# A helical minibinder against a Bacteroidales DUF3127 protein

The starting design is a 91-residue minibinder with three helices. Helix 1 lies across the strands of its target, a DUF3127 domain-containing protein from Bacteroidales, and helices 2 and 3 extend the contact surface.

Target sequence: MEITGIIKKIYPLQEGTSKSTGNKWKSMEFLLETEDRYPQSACLQLMNDNCTRFEIKEGDKVKVQFDLKAREWDNKAYNTLNAWKVDKVQ

Starting binder sequence: GNDSAAAEADAEAIMSLLQMFDGMMSNLNYAIASGDSLRTLYSMLANQADLIAFIRDAIAGSKLSSSKKRRLRREVRSLEREARAIRRELD

In silico complex, binder last:
């Protein structure tokens, strides 16, 4: 799926280290708002190298390609919007 | 129920880790569709295995009931089967 908008906020990086291998995993989220008359917003997740690959900053206009998945636990749903490509616009 | 705040916090943390796994799988599926090298794809599968191990440790150390731990362990086995199926396609 695809969405275009302005990065409103970038949240702190989360990371962990595998004890057995020393390998790290990284995650961060960012809030995107569309430039529509009635703006829409989404919280998108970046995983691992994508946390740094796209070099995003607050205020950037971006086109984001992402996947949707939901998980159910204990009568509650958790949405994951994973961004696998981010292109700066202009 | 009267679940403790610690058990609820543990459940939320585990759900966050499962969402991170979903993101890793999303990235892997895109990498496959894009024709990325086998070296890159196997590296991504290794990172998934590391996160699965971390999730298992989080479940084991949680304050969740035995019933809820059993349900989450079943979910982790499903994730492993998914990752194994992808590895099989690459081999």

Binder Leu17, Met20, Met24, Leu51 and Phe54 gather around target Trp25, while binder Met15 and helix 3 meet target Trp73. Binder Gln19, Asp22, Ser26 and Asn27 make polar contacts with the strands, and binder Asp50 reaches the target loop around Thr21.

Every structure here, and every gain, loss or tie, is a computational estimate rather than a measurement. Each variant is compared with the parent sequence, meaning the best design so far, and its substitutions carry forward only if it improves on that parent.

## Helix 1 and its flanking contacts

How would you describe the impact of N27Q+Y30R on binding?

Prediction: Negligible, most likely. Binder Gln27 trades a hydrogen bond with target Asn82 for bonds to target Asn48 and the Met47 backbone. Binder Arg30 rests on target Trp84, as the tyrosine does, and adds a salt bridge to target Asp67. Losses elsewhere, including binder Glu12's salt bridge to target Lys76, may offset these gains.

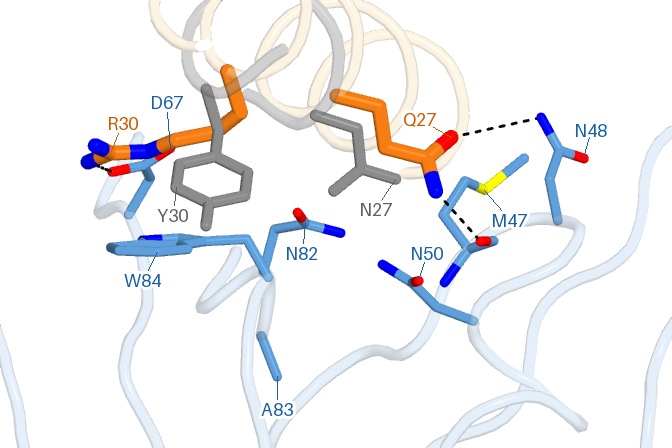
N27Q+Y30R near target Met47, Asn48, Asp67, Asn82 and Trp84, with old side chains gray, new ones orange and target residues blue. Throughout, dashed lines are the polar contacts of just the one model drawn; the text goes by what most predictions agree on, which may be fewer bonds.

Is E12L+D50Q an upgrade over the parent sequence?

Prediction: No, it's a large downgrade. Binder Leu12 still touches target Tyr78 but cannot hydrogen-bond to it or pair with target Lys76. On helix 2, Gln50 merely leans on target Asn23, losing the aspartate's hydrogen bonds to target Thr21 and Asn23. Either loss could be responsible.

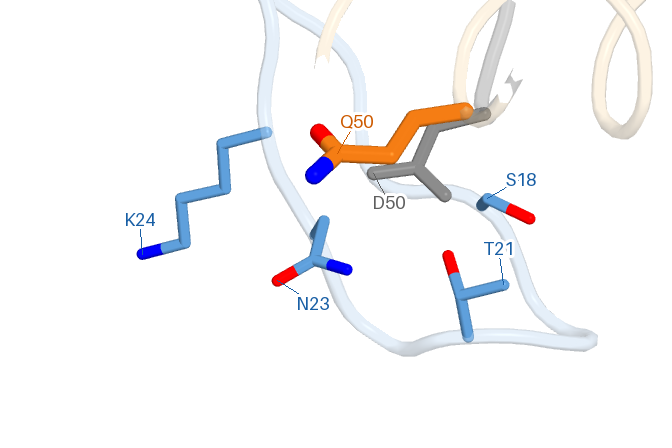
D50Q beside target Ser18, Thr21 and Asn23.

Is S26L+L51A a gain-of-affinity pair of substitutions?

Prediction: No, it sharply reduces modelled affinity. The variant has no reliable placement on the target. In the parent, binder Ser26 hydrogen-bonds to target Asp67 and Asn82, which a leucine side chain cannot do. Shrinking binder Leu51 probably also uncovers part of target Trp25.

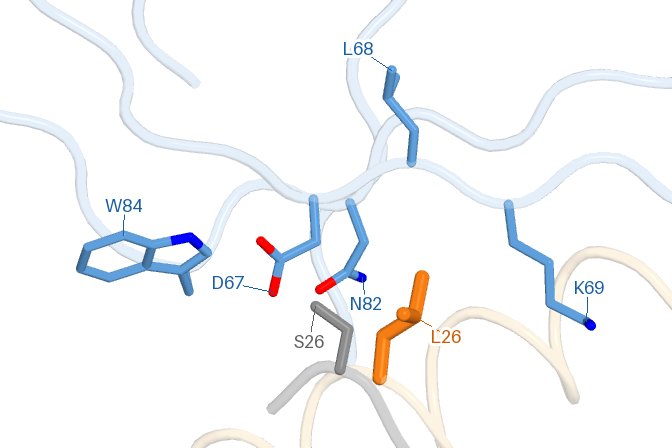
S26L near target Asp67, Lys69, Asn82 and Trp84.

Is the S26Y+K68I variant expected to improve on the parent sequence?

Prediction: No, a long step backward. Its bound arrangement is uncertain. Tyrosine retains a hydroxyl but may be too bulky for binder Ser26's polar site, while isoleucine cannot reproduce binder Lys68's salt bridge to target Asp74.

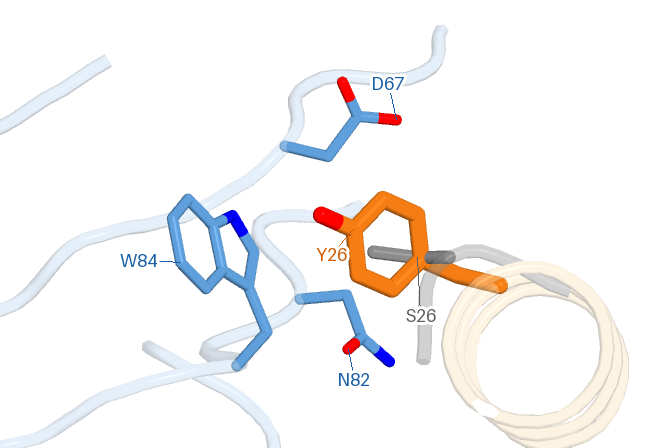
S26Y near target Asp67, Asn82 and Trp84.

What impact does L18A+Y30D have on binding?

Prediction: Strongly negative, most likely. Binder Ala18 hardly reaches target Arg71, against which the leucine rests, and binder Glu12 loses its hold on target Lys76 and Tyr78. Binder Asp30 still meets target Trp84, but a short acid probably covers that ring less well than tyrosine or arginine.

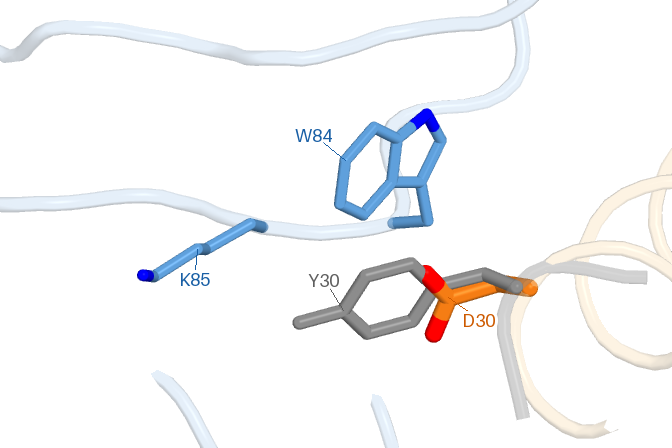
Y30D beside target Trp84 and Lys85.

Does M24K+E75K upgrade the parent sequence?

Prediction: No, it's a severe downgrade. No dependable complex emerges, so the parent's contacts are the only guide. Binder Lys24 would bring charge to the nonpolar patch of target Trp25 and Met47. On helix 3, Lys75 would replace a salt bridge to target Arg71 with likely repulsion.

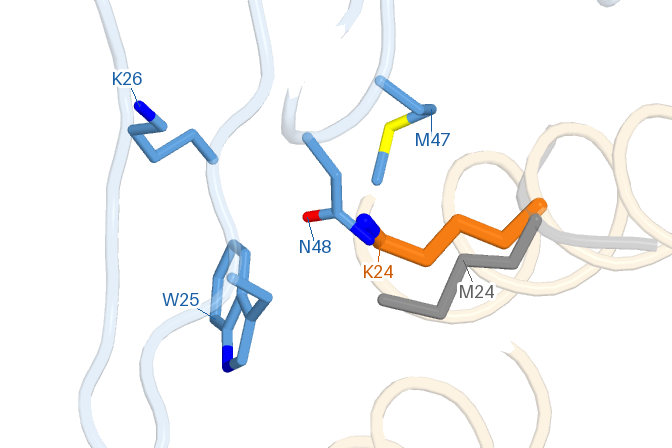
M24K laid onto the parent's pose, near target Trp25 and Met47.

## The strand surface around target Gln45 and Thr80

Does Q19E+K68R bring a gain in affinity?

Prediction: No, computed affinity falls steeply. Binder Glu19 loses glutamine's hydrogen bonds to target Thr80 and the Asn79 backbone, and sits near the like charge of target Glu29. Binder Arg68 preserves lysine's contacts with target Trp73 and Asp74. Position 19 is thus the likelier cause, although binder Glu12 also loses its contacts.

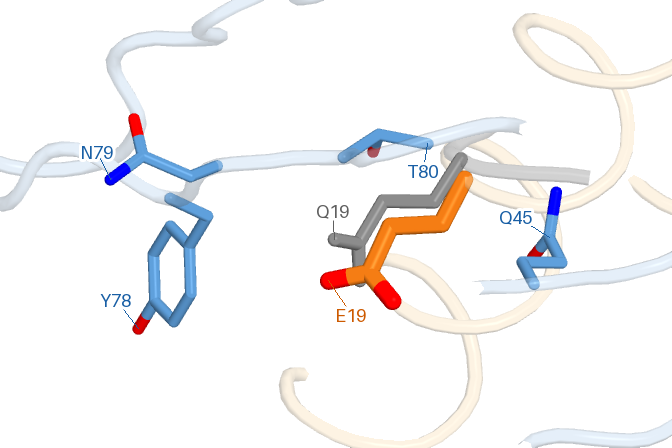
Q19E among target Gln45, Tyr78, Asn79 and Thr80.

Would the Q19H+M20L variant be an improvement on the parent sequence?

Prediction: No, a step backward. Binder His19 hydrogen-bonds to target Glu29, Gln45 and Thr80 but lets go of the Asn79 backbone. Binder Met20 spans target Gln14, Trp25, Ser27 and Met47, whereas Leu20 reaches only Met47. The shorter, branched chain seems to fill this site poorly.

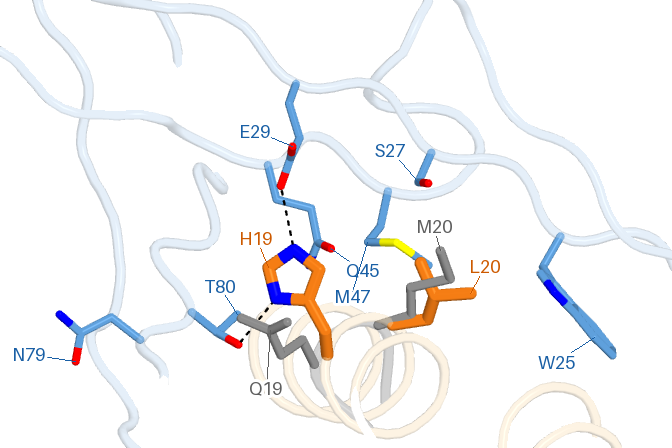
Q19H+M20L near target Trp25, Glu29, Gln45, Met47 and Thr80.

How does M20N+D22E affect binding?

Prediction: Negatively, most likely. Binder Asn20 gains hydrogen bonds to target Ser27 and Gln45 but leaves Gln14 and Trp25. Binder Glu22 keeps the salt bridge to target Arg71 and adds one to Lys69. The new polar contacts may not repay the lost cover on the tryptophan.

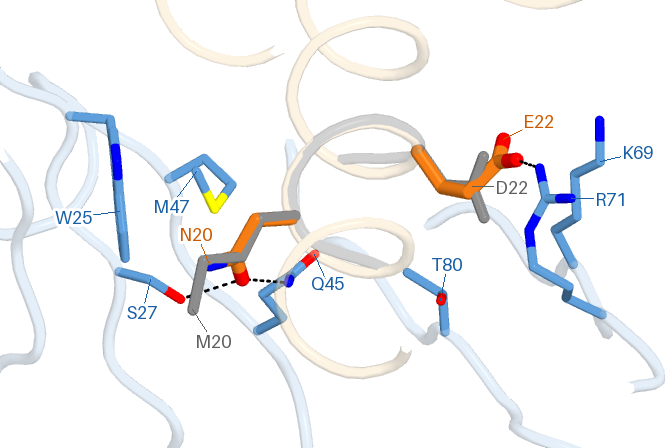
M20N+D22E near target Trp25, Ser27, Gln45, Lys69 and Arg71.

Is M20K+R71Q an upgrade for binding?

Prediction: Yes, it's an upgrade. Binder Lys20 lies along target Trp25, Ser27 and Met47 much as methionine does, and adds a hydrogen bond to target Gln14. A long, unbranched chain with a polar tip appears to suit the site. Binder Gln71 stays against target Trp73 but gives up the arginine's salt bridge to target Glu72. The two effects cannot be separated, and both substitutions enter the parent sequence.

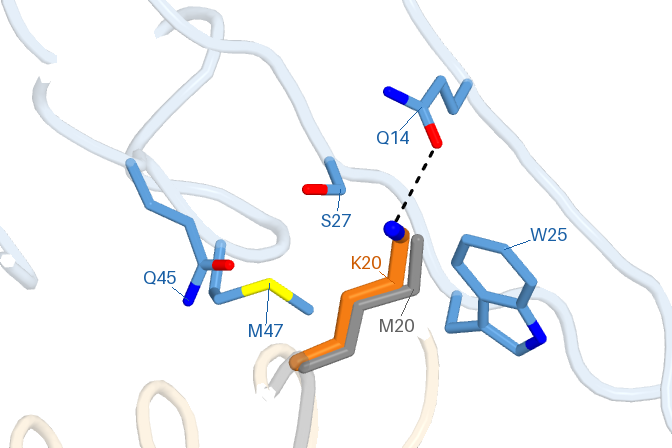
M20K among target Gln14, Trp25, Ser27 and Met47.

Is D22V+E75F a gain-of-affinity pair?

Prediction: No, expected affinity drops greatly. Binder Asp22 and Glu75 both form salt bridges to target Arg71. Their replacements offer only nonpolar contact, Val22 with target Lys69 and Thr80, and Phe75 with target Arg71. This basic patch probably needs an acidic partner.

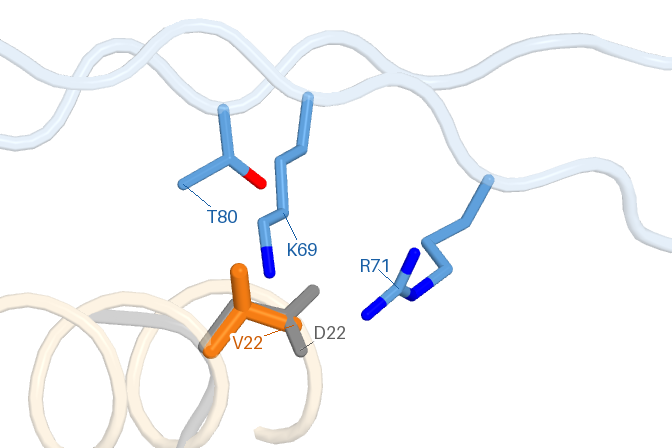
D22V near target Lys69, Arg71 and Thr80.

## The rim, the target loops and the outer surface

Is the A11G+A33R variant likely to improve on the parent sequence?

Prediction: Yes, an improvement. On helix 1, Gly11 only grazes target Trp73, like the alanine before it. Binder Arg33 brushes target Asp67 and Trp84, where alanine makes no lasting contact. Attraction to the aspartate may help, but such faint contacts do not explain the gain. Both substitutions join the parent sequence.

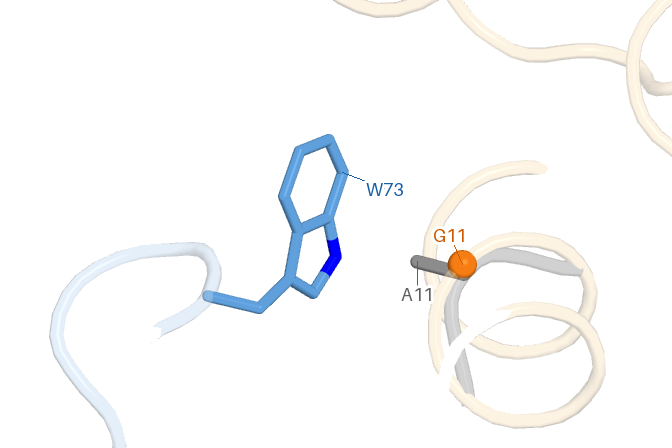
A11G beside target Trp73.

How would you describe the effect of D36E+A83R on binding?

Prediction: Negligible, most likely. Binder position 36 lies in a loop and position 83 in helix 3. Neither engages the target steadily before or after, which probably accounts for the tie.

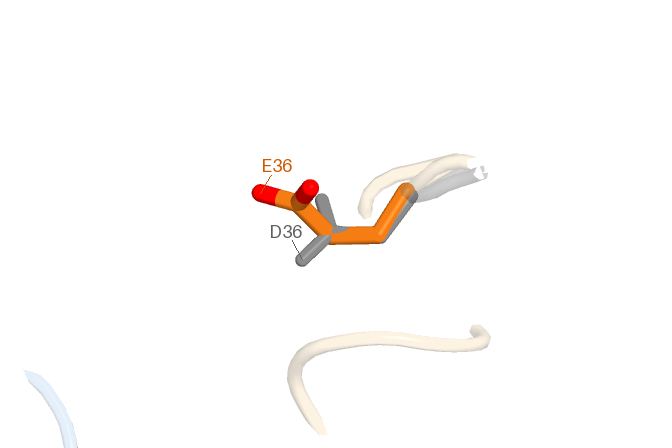
D36E, with no target residue close enough to draw.

Is N47L+S78E an upgrade over the parent sequence?

Prediction: No, it's a sideways move. On helix 2, Leu47 settles against target Asn48, which the asparagine only skims, while binder position 78 stays out of steady contact. Binder Asp57 gains a salt bridge to target Lys19, yet the added contacts bring no evident benefit.

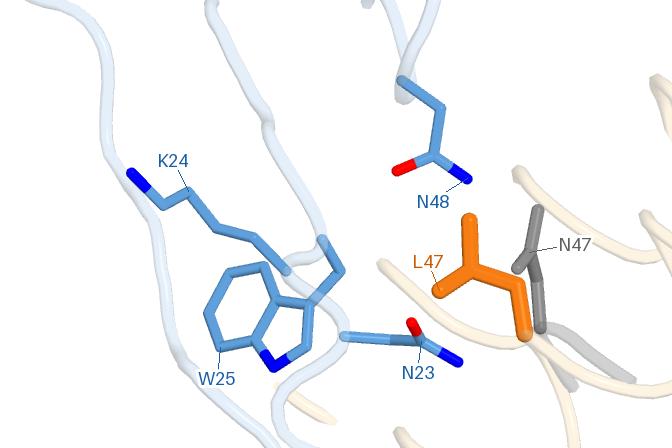
N47L near target Asn23, Lys24, Trp25 and Asn48.

Does A46S+E75L raise affinity?

Prediction: No, modelled affinity is about unchanged. Binder position 46 has no stable target contact in either form. Binder Leu75 loses the salt bridge to target Arg71, while binder Leu79 moves against that arginine and binder Glu82 pairs with target Lys69. The acid at position 75 seems dispensable here, with binder Asp22 still present.

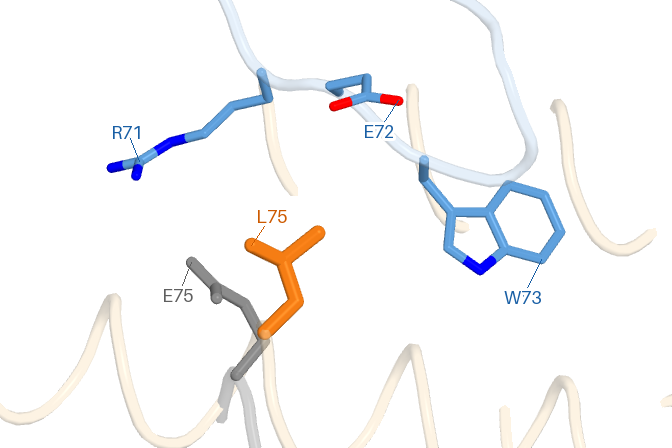
E75L near target Arg71, Glu72 and Trp73.

Would you expect the D22E+D50H variant to improve on the parent sequence?

Prediction: No, a major step backward. Binder Glu22 retains the current parent's salt bridges to target Lys69 and Arg71. Binder His50 still hydrogen-bonds to target Asn23 but loses Ser18 and Thr21. Together with the earlier D50Q variant, this suggests that the loop prefers a compact aspartate, although neither substitution is tested alone.

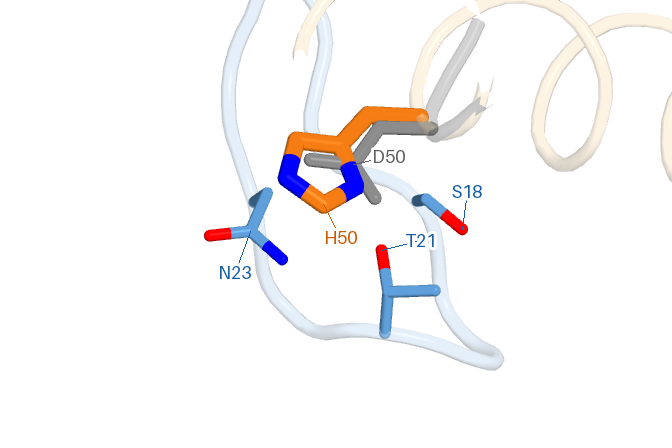
D50H beside target Ser18, Thr21 and Asn23.

What is the impact of Q48M+E89R on binding?

Prediction: Negligible, most likely. Binder positions 48 and 89, in helices 2 and 3, make no persistent target contact with either side chain, which may be why even a charge reversal is tolerated.

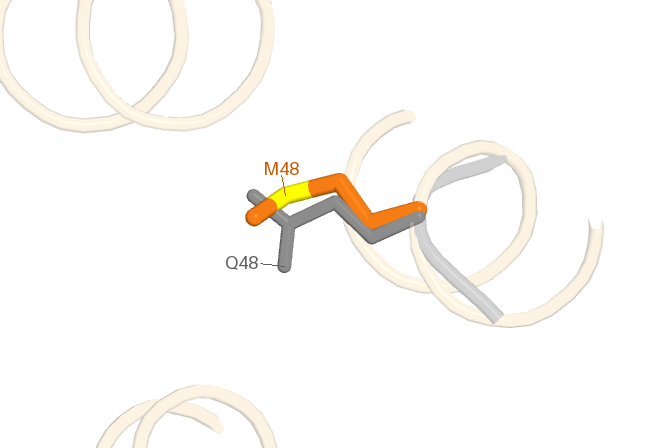
Q48M, with no target residue near enough to show.

## The interface as a whole

The best design carries A11G+M20K+A33R+R71Q. It is predicted to bind far better than the starting design, and its interface is modelled with confidence.

Final binder sequence: GNDSAAAEADGEAIMSLLQKFDGMMSNLNYAIRSGDSLRTLYSMLANQADLIAFIRDAIAGSKLSSSKKRQLRREVRSLEREARAIRRELD

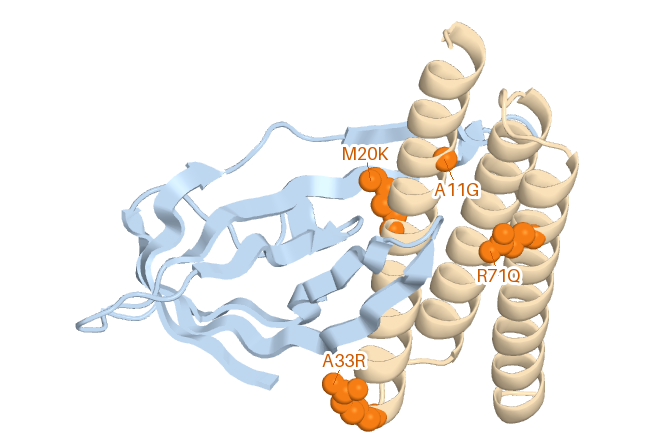
The final complex, with the target pale blue, the binder pale orange and the side chains that differ from the start as orange spheres.

Because substitutions come in pairs, preferences at single positions remain inferences. On binder helix 1, the predictions favor a neutral hydrogen-bonding glutamine at 19, a long chain with a polar tip such as lysine at 20, an aspartate at 22 facing target Lys69 and Arg71, and a small serine at 26 beside target Asp67 and Asn82. On helix 2, they favor Asp50 against the target's Thr21 loop.

They also favor retaining nonpolar bulk at binder positions 18, 24 and 51, and a large side chain at 30 over target Trp84. Binder Gly11, Arg33 and Gln71 accompany predicted gains without a clear structural reason. The predictions argue against an acid near target Glu29, short side chains at binder position 20, bulk at 26, and removing both acids that face target Arg71.